The target was a hemerythrin domain-containing protein from a Pseudonocardiaceae bacterium, possibly a single domain of it.

Target sequence: MSTLREHDLITVLSEDHRAVEQAFEQLQDRQGSSTQRSTLARDVAAALRRHAEAEERHLYPLVRRELPDGAARADRELSEHAEAERVMADLAQVGSGDERFETLVAELVGLVRNHVQEEEHELFPRLVQAVPAGTLRELGTYARQVTDSDLTPSPGRRGPV

Starting nanobody, numbered sequentially along the chain: QVQLQESGGGLEQAGDSLRLSCAASGLTYRLYRIGWFRQAPGKEREFVAYIYLTISLTYYTNSVKGRFTISRDNAKNTVYLQMNSLKPEDTAVYYCARIRGANKEVTTEDADYWGQGTQVTVSS

Here is the predicted structure of the unmutated complex.
């Protein structure tokens, strides 16, 4: 039987975190050719942008609504997304043979790992306690349904954050 | 609904190459995995390789590293297994599967949708 019936929002986001971590391990072990590593870094950045969009659309509105400190917490998480985006933009301008590549990869890895640790160890458990399981399952269904048009080809396809 | 269909199997000589295809439908483009498993006569089905749908991150069983390459074509919703330097022990029915969860090391219990299989036979 498929596990898709058990994929709530927390599970969907946590699975994204594990896939990104697997990619970070490969980038930090410096495996592969310069081209393969640059491709992986670009793919990871695109995946992180999609992941951040799912959090901004589904997770942080829930955080604002359901947790006592939710507004301040969601604002902090959005700030962390913006910082990671600045690093990803810089990383896109360099190849893996550039000396700055390794510095930027290490910076991105650190930012994302810290963000993930705070979410998984503190935020997610609080939401599981505060939010009905059915609500988390419904939001997980929306978060799983990412389309080919996630690269913003037209205004209004996705709401602004 | 997820549907997977393999093609490209056949009879080859040792040392030759073969490319398998897995046509997929009903998949979302989130960080899910498609992989290949194989089953030799009289043996249990075993993992061969997987790829994530949205990043170029792959994983291979040890016996095929350096010989097999898994890849995907987003526009065609197709995953490929390029099999080079074929050996008689690669003879098996090859199955395409969607792999659930996020554990790096996978077994058949991690797969929730399967194709029908395609026969690959490698002679000496």
């Amino acid at each position: 039987m498929s596990t898709l019936r058990e994929h709530d929002l927390i599970t969907v986001l946590s699975e994204d975190h594990r896939a990104v971590e697997q990619a970070f391990e490969q980038l930090q072990d410096r495996q592969g050719s310069s081209t393969q590593r640059s491709t992986l870094a670009r793919d990871v950045a695109a995946a992180l942008r999609r992941h951040a969009e799912a959090e901004e659309r589904h997770l942080y509105p829930l955080v604002r609504r359901e947790l006592p400190d939710g507004a301040a917490r969601a604002d902090r998480e959005l700030s962390e997304h913006a910082e990671a985006e600045r690093v990803m933009a810089d990383l896109a301008q360099v190849g893996s043979g550039d000396e700055r590549f390794e510095t930027l990869v290490a910076e991105l890895v650190g930012l994302v790992r810290n963000h993930v640790q705070e979410e998984e160890h503190e935020l997610f458990p609080r939401l599981v306690q505060a939010v009905p399981a059915g609500t988390l399952r419904e939001l997980g269904t929306y978060a799983r349904q990412v389309t080919d048009s996630d690269l913003t080809p037209s205004p209004g396809r996705r709401g602004p954050v | 609904q997820v549907q997977l269909q393999e093609s490209g199997g056949g009879l080859e000589q040792a040392g030759d190459s073969l490319r398998l295809s897995c046509a997929a439908s009903g998949l979302t483009y989130r960080l899910y995995r498609i992989g290949w498993f194989r089953q030799a006569p009289g043996k249990e089905r075993e993992f061969v390789a997987y790829i994530y749908l949205t990043i170029s991150l792959t994983y291979y069983t040890n016996s095929v590293k350096g010989r097999f390459t898994i890849s995907r074509d987003n526009a065609k919703n197709t995953v490929y297994l390029q099999m080079n330097s074929l050996k008689p022990e690669d003879t098996a029915v090859y199955y395409c599967a969607r792999i659930r969860g996020a554990n790096k090391e996978v077994t058949t219990e991690d797969a929730d949708y399967w194709g029908q299989g395609t026969q690959v036979t490698v002679s000496s």

All structures and binding outcomes described here came from computation, and none was measured.

## Trial 1: position 53

Changing the binder's Leu53 to Arg, in CDR2, was predicted to weaken binding relative to the starting design, which was the first incumbent (the best design so far). The leucine had made no stable contact with the target, and the variant could not be placed on the target with confidence. A long, charged side chain may have been hard to accommodate here, but no lost contact accounted for the result. The starting design remained the incumbent.

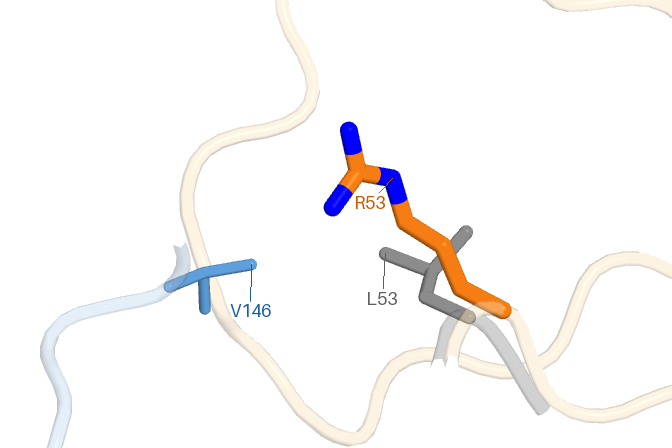
Leu53 to Arg near the target's Val146, with the old side chain in gray, the new one in orange and target residues in blue. Dashes in these pictures mark polar contacts in a single prediction; a bond that most other predictions lack is treated as absent in the text.

## Trial 2: positions 31 and 54

Leu31 to Met in CDR1, together with Thr54 to Ser in CDR2, was predicted to be neutral. Methionine lay against the same target residues as leucine had, Asp16, Ala19 and Ala47, as might be expected of a flexible hydrophobic side chain of similar size. Threonine had rested on the target's Arg50 and hydrogen-bonded to it, whereas serine only grazed Arg50 and Asp43.

Elsewhere, the binder's Arg30 lost its salt bridge to the target's Asp16 and its hydrogen bond to the backbone of Ala143, and the binder's Tyr32 left the target's Arg144. The binder's Leu57 gained contact with the target's Gln26. These changes may have offset one another, and neither substitution was kept.

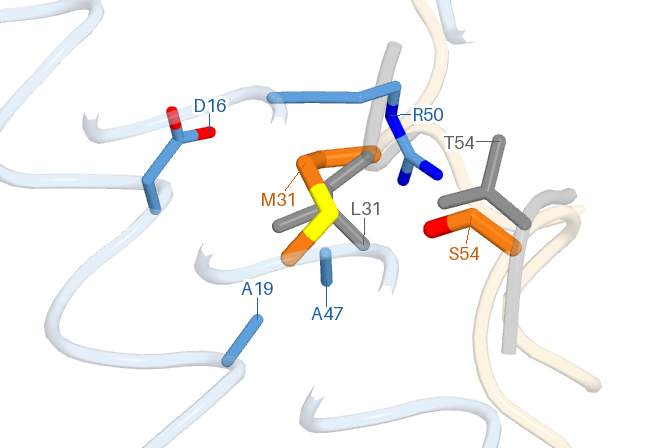
Leu31 to Met and Thr54 to Ser, with the target's Asp16, Ala19, Ala47 and Arg50.

## Trial 3: positions 55 and 100

Ile55 to Val in CDR2 and Arg100 to Lys in CDR3 together gave a large predicted loss. The isoleucine had leaned on Asp43 in a target helix, while the arginine had no lasting target contact. No reliable binding arrangement emerged for the variant. Both substitutions were conservative, but valine has one carbon fewer to pack with, and lysine offers fewer hydrogen bonds than arginine. Either could have mattered, and the pair was discarded.

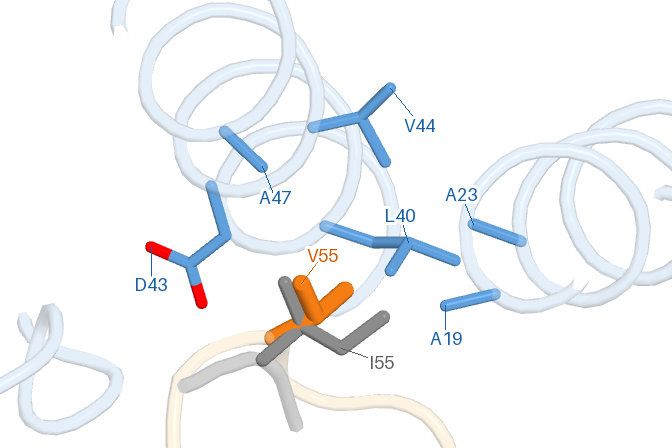
Ile55 to Val, with the target's Ala19, Ala23, Leu40, Asp43, Val44 and Ala47.

## Trial 4: positions 27 and 102

Leu27 to Ala in CDR1 and Ala102 to Gly in CDR3 together gave a large predicted gain. Binder position 27 had no consistent contact with the target before or after. Ala102 had sat against the target's Arg18, and glycine only brushed Arg18 and Glu15. The nanobody also shifted on the target.

No substantial new contact explained the gain. Removing bulk and freeing the CDR3 backbone may have let the loops settle more favorably, though neither substitution could be credited alone. Both were carried forward in the new incumbent.

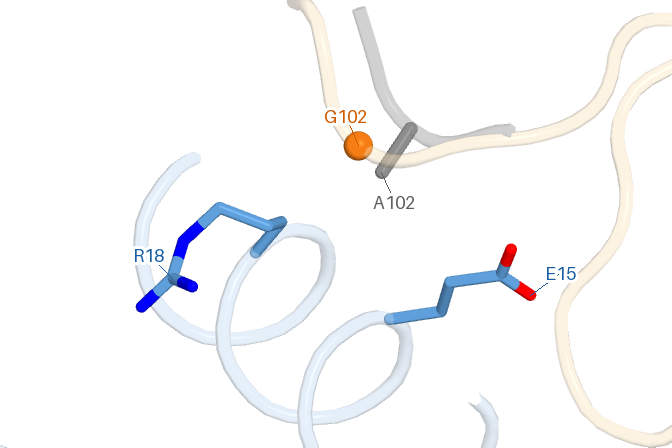
Ala102 to Gly beside the target's Glu15 and Arg18.

## Trial 5: position 105

With Glu105 to Tyr in CDR3, the nanobody was predicted to bind far worse. Neither side chain held a contact with the target, yet the binding position changed and the binder's Tyr32 came to rest on the target's Glu15. Direct contacts did not explain the loss. Exchanging an acid for a large aromatic ring may have altered the shape or charge balance of the loop. Glu105 was retained.

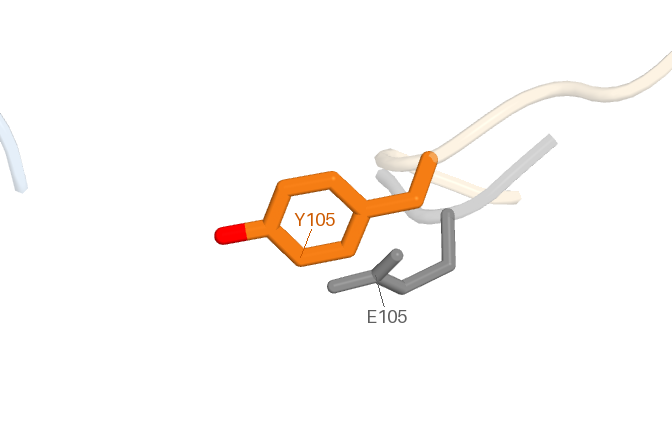
Glu105 to Tyr, with no target residue near enough to be drawn.

## Trial 6: positions 28 and 50

The combination of Thr28 to Asn in CDR1 and Tyr50 to Phe in CDR2 was predicted to be strongly deleterious. Threonine had lightly touched the target's Arg144 and Val146, and asparagine kept only the faint contact with Arg144. Tyr50 had hydrogen-bonded to the target's Gln22, but phenylalanine, which lacks the hydroxyl, made no persistent contact.

The nanobody moved, and the backbone of its Gly102 picked up a hydrogen bond to the target's Gln22. The missing tyrosine hydroxyl was a plausible cause of the loss, although the change at position 28 could have contributed. The incumbent stood.

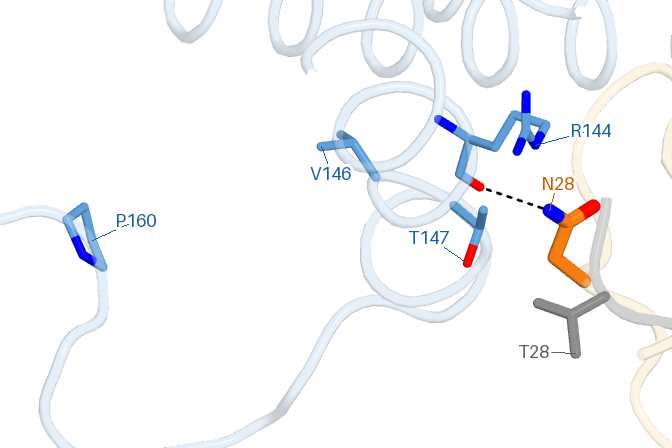
Thr28 to Asn, with the target's Arg144, Val146, Thr147 and Pro160.

## Trial 7: position 30

Arg30 to Ser, in CDR1, was predicted to weaken binding. The arginine had formed a salt bridge with the target's Asp16, hydrogen-bonded to the backbone of Ala143 and lain against Val146, linking two parts of the target that are distant in sequence. In the shifted complex, serine instead touched the target's Thr147 and made a backbone hydrogen bond to Asp148. A short, neutral side chain apparently could not replace the reach and charge of arginine, so Arg30 stayed.

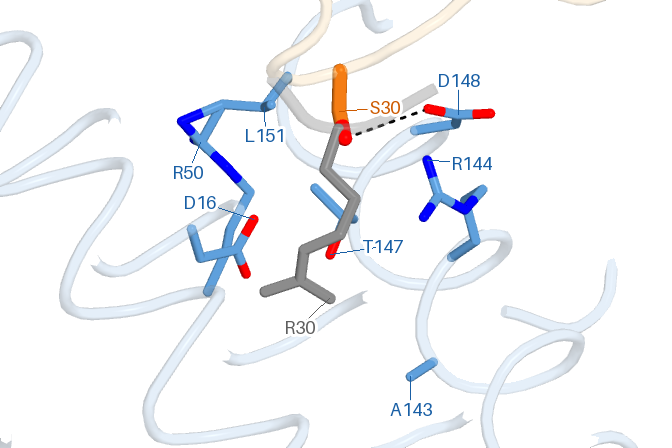
Arg30 to Ser, with target residues including Asp16, Ala143, Thr147 and Asp148.

## Trial 8: position 53

Leu53 to Arg in CDR2, this time on the incumbent carrying Ala27 and Gly102, produced a large predicted loss. Where leucine had been without a firm contact, arginine packed against the target's Asp148 and formed a salt bridge with it. The nanobody was repositioned as well, which may have cost more than the new charge pair supplied. An added salt bridge was therefore no guarantee of a better prediction, and the substitution was set aside.

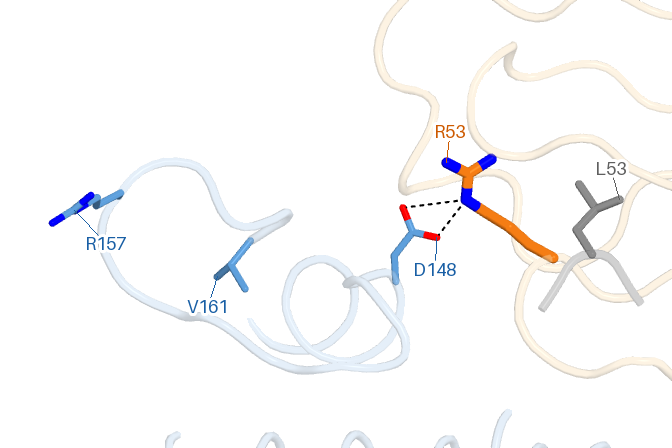
Leu53 to Arg, with the target's Asp148, Arg157 and Val161.

## Trial 9: positions 32 and 56

Tyr32 to Ala in CDR1, paired with Ser56 to Phe in CDR2, left predicted binding about unchanged. Neither tyrosine nor alanine at binder position 32 engaged the target steadily. Ser56 had hydrogen-bonded to the target's Asp43 through both its backbone and its side chain, and phenylalanine preserved just the backbone bond as the nanobody shifted.

This suggested that the serine hydroxyl and the ring of Tyr32 were dispensable in this setting, unless opposing effects had cancelled. Neither substitution was adopted.

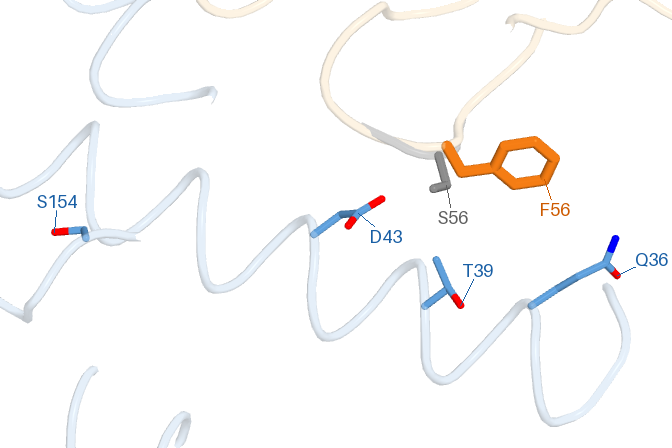
Ser56 to Phe, with the target's Gln36, Thr39, Asp43 and Ser154.

## Trial 10: position 57

Leu57 to Glu, in CDR2, was predicted to weaken binding greatly. Leucine had nestled against Gln22, Ala23, Gln26 and Leu40 on the target's helices, and the glutamate variant yielded no trustworthy complex. That patch offers nonpolar surface and neutral amides, but none of those residues could balance a negative charge. Burying a carboxylate there was probably costly, and the incumbent kept Leu57.

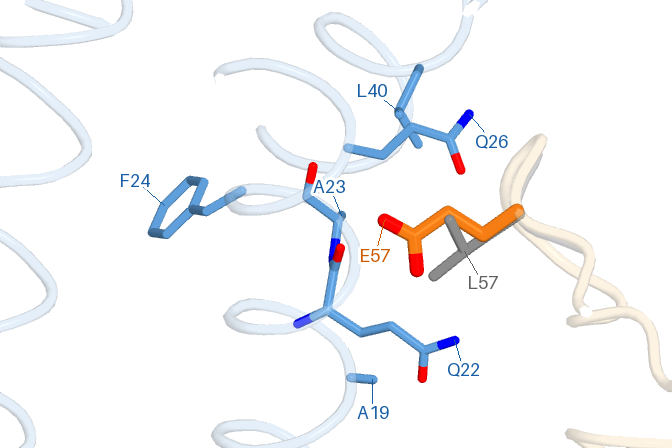
Leu57 to Glu, with the variant overlaid on the earlier design's pose, among the target's Ala19, Gln22, Ala23, Phe24, Gln26 and Leu40.

## Trial 11: positions 31, 32 and 53

Leu31 to Met and Tyr32 to Ser in CDR1, combined with Leu53 to Arg in CDR2, were predicted to strengthen binding. Methionine kept leucine's packing on the target's Asp16 and Ala19 but not on Ala47. Binder position 32 still had no regular target contact, and Arg53 only skimmed the target's Leu151. The nanobody again changed position.

These contacts did not account for the gain. Arg53 alone had twice been predicted to be deleterious, so its effect seemed to depend on its companions, perhaps on room freed by the smaller Ser32. It could also have been a burden that they outweighed. All three substitutions entered the new incumbent.

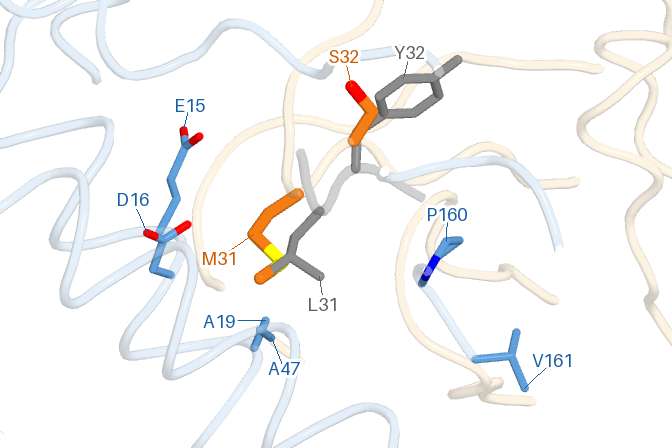
Leu31 to Met and Tyr32 to Ser, with target residues including Glu15, Asp16, Ala19 and Ala47.

## Trial 12: positions 57, 102 and 112

Leu57 to Val in CDR2, with Gly102 to Ala and Asp112 to Thr in CDR3, was predicted to be neutral. Valine still covered the target's Gln22 and Ala23 but no longer reached Gln26. Alanine packed against the target's Glu15 and Arg18, where glycine had only grazed Arg18. Threonine removed a negative charge that had been close to the target's Glu6, and made no stable contact itself.

As the complex adjusted, the backbone of the binder's Thr58 hydrogen-bonded to the target's Gln26. The binder's Arg30 lost its packing on the target's Asp16 and a hydrogen bond to the backbone of Arg50, while the binder's Arg100 lost a salt bridge to the target's Glu15. Gains and losses may have balanced, and a smaller hydrophobic residue seemed tolerable at position 57. The incumbent was unchanged.

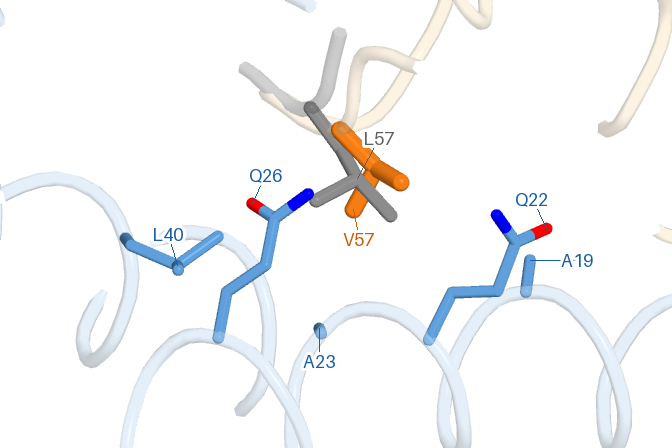
Leu57 to Val, with the target's Ala19, Gln22, Ala23, Gln26 and Leu40.

## Trial 13: positions 31 and 52

After Met31 to Tyr in CDR1 and Tyr52 to Arg in CDR2, the design was predicted to bind much worse. Tyr31 left methionine's site on the target's Asp16 and Ala19, packing instead against His7 and Arg144 and hydrogen-bonding to His7. Arg52 kept the tyrosine's contact with the target's Ala19 and its hydrogen bond to Gln22, but lost the packing on Gln22.

The nanobody shifted, bringing its Ile55 against the target's Val44. The binder's Arg30 lost both its salt bridge and its packing with the target's Asp16, along with its bond to the backbone of Arg50. A rigid ring at position 31 may have displaced this neighbor, but the two substitutions were not separated. Both were dropped.

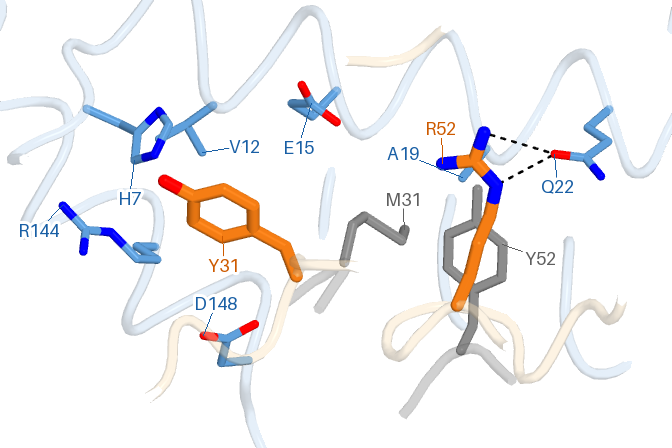
Met31 to Tyr and Tyr52 to Arg, with target residues including His7, Ala19, Gln22 and Arg144.

## Trial 14: positions 54 and 55

Thr54 to Trp and Ile55 to Phe, adjacent in CDR2, were together predicted to be highly deleterious. Threonine had rested on the target's Leu151, whereas tryptophan made only glancing contact with Asp43 and Ala46. Phenylalanine spread well beyond isoleucine's contact with the target's Asp43, also meeting Ala19, Leu40, Val44 and Ala47.

That broader hydrophobic contact came with a shift of the nanobody. Its Tyr29 and Arg30 moved onto the target's Asp148, with Arg30 also bonding to the backbone of Ser149. Arg30 gave up its hold on the target's Asp16 and the backbone of Arg50. The two large rings may have levered CDR1 out of place, and neither was kept.

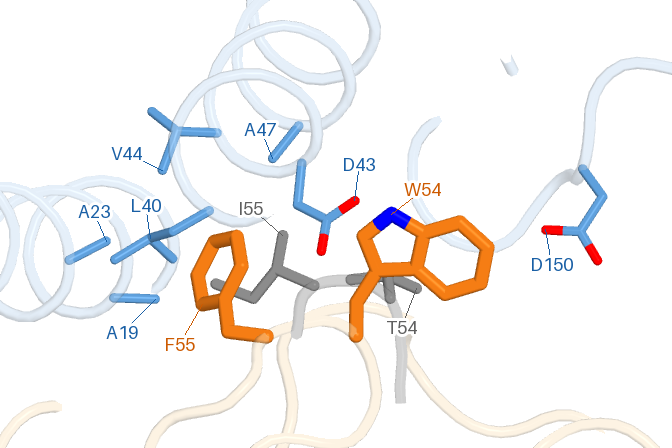
Thr54 to Trp and Ile55 to Phe, with target residues including Ala19, Leu40, Asp43, Val44 and Ala47.

## Trial 15: position 103

Asn103 to Pro, in CDR3, was predicted to be beneficial. Asparagine had made no sustained target contact, and proline just touched the target's Arg18. The binder's Met31 gained packing on the target's Glu15, while its Arg100 lost the salt bridge to that residue and its Arg30 lost packing on the target's Asp16.

These mixed changes gave no clear explanation. Proline restricts the backbone, so it may have held CDR3 in a shape suited to the target helix. The variant became the incumbent.

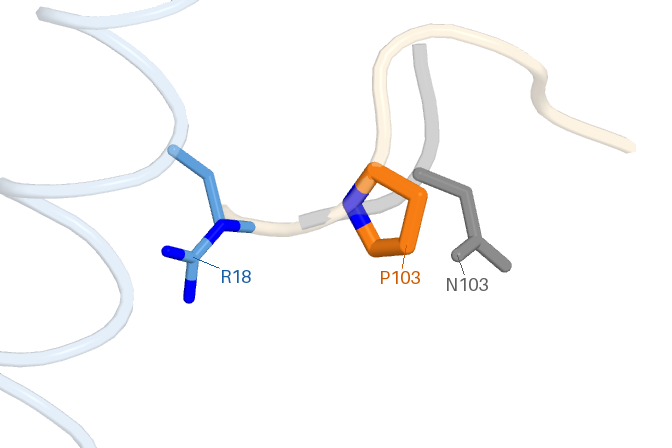
Asn103 to Pro beside the target's Arg18.

## Trial 16: positions 31, 50 and 56

Met31 to Arg in CDR1, with Tyr50 to Leu and Ser56 to Asn in CDR2, brought a large predicted loss. In the incumbent, Met31 had lain on the target's Glu15, Asp16 and Ala19, Tyr50 had hydrogen-bonded to its Gln22, and Ser56 to its Asp43. The variant had no dependable placement, so its contacts could not be assessed.

Arginine might seem suited to the target's two acids, but nonpolar packing may have mattered more there. Leucine also could not reproduce the bond made by Tyr50. The cause could not be assigned to one substitution, and none was carried forward.

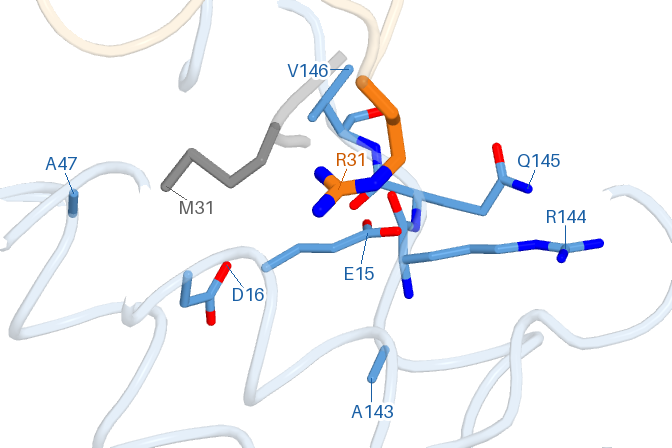
Met31 to Arg, with the variant overlaid on the earlier design's pose, near target residues including Glu15, Asp16, Ala47 and Arg144.

## Trial 17: positions 29, 50 and 112

Tyr29 to Phe in CDR1, Tyr50 to Met in CDR2 and Asp112 to Ser in CDR3 were jointly predicted to weaken binding sharply. Tyr29 had packed against the target's Arg144, Tyr50 had hydrogen-bonded to its Gln22, and Asp112 had made only marginal contact with its Leu4. The variant's position on the target was too uncertain to interpret.

Like phenylalanine and leucine before it, methionine at position 50 lacked a hydroxyl to offer the target's Gln22. This recurring pattern pointed to Tyr50, although it had never been changed alone. The incumbent was retained.

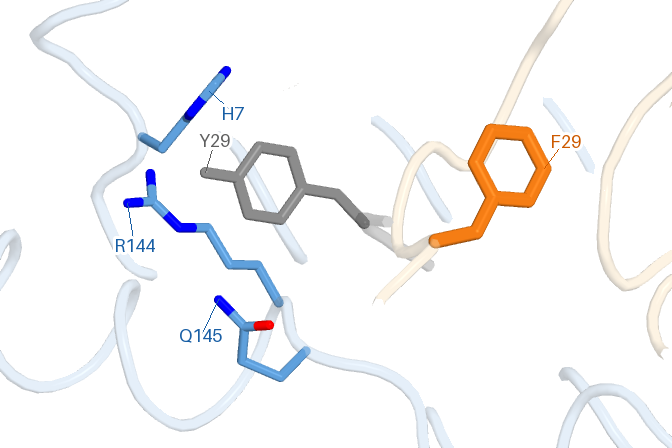
Tyr29 to Phe, with the variant overlaid on the earlier design's pose, near the target's His7, Arg144 and Gln145.

## The best design

The best design was the incumbent from trial 15, which carried Leu27 to Ala, Leu31 to Met, Tyr32 to Ser, Leu53 to Arg, Ala102 to Gly and Asn103 to Pro. It was predicted to bind far better than the starting design, and its interface was modelled with confidence.

Final sequence: QVQLQESGGGLEQAGDSLRLSCAASGATYRMSRIGWFRQAPGKEREFVAYIYRTISLTYYTNSVKGRFTISRDNAKNTVYLQMNSLKPEDTAVYYCARIRGGPKEVTTEDADYWGQGTQVTVSS

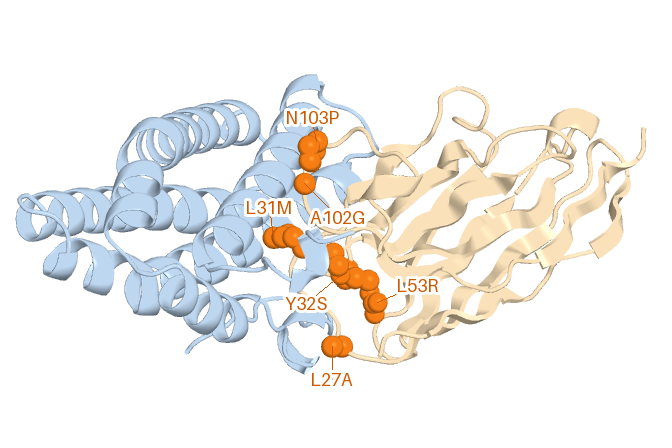
The whole final complex, with the target in pale blue, the binder in pale orange and the side chains that differ from the start as orange spheres.

## What the predictions favored

In CDR1, the predictions favored a long, positive side chain at position 30, where arginine paired with the target's Asp16 and bonded to the backbone at Ala143 and Arg144. Position 31 suited a nonaromatic hydrophobic residue, with methionine covering the target's Glu15, Asp16 and Ala19. The binder's Thr28 and Tyr29 added packing on the target's Val146 and Arg144, respectively.

In CDR2, they favored tyrosines at positions 50 and 52, both hydrogen-bonded to the target's Gln22. Medium-sized aliphatic residues suited positions 55 and 57, with Ile55 on the target's Asp43 and Ala47, and Leu57 on its Gln22, Ala23 and Leu40. The binder's Ser56 bonded to the target's Asp43, though its side chain appeared replaceable.

In CDR3, they favored proline at position 103 and retaining Glu105 over tyrosine. The binder's Lys104 lay on the target's Gln22 and paired with its Glu25, and framework Asn74 met the target's Leu151, but neither was varied. The predicted gains came mostly with changes at positions that had little direct contact, which suggested that loop shape mattered.

The predictions disfavored an acid at position 57, serine at position 30 and arginine introduced alone at position 53. On the less direct evidence of combined substitutions, they also argued against replacing Tyr50, putting tyrosine or arginine at position 31 and placing large aromatics at both 54 and 55.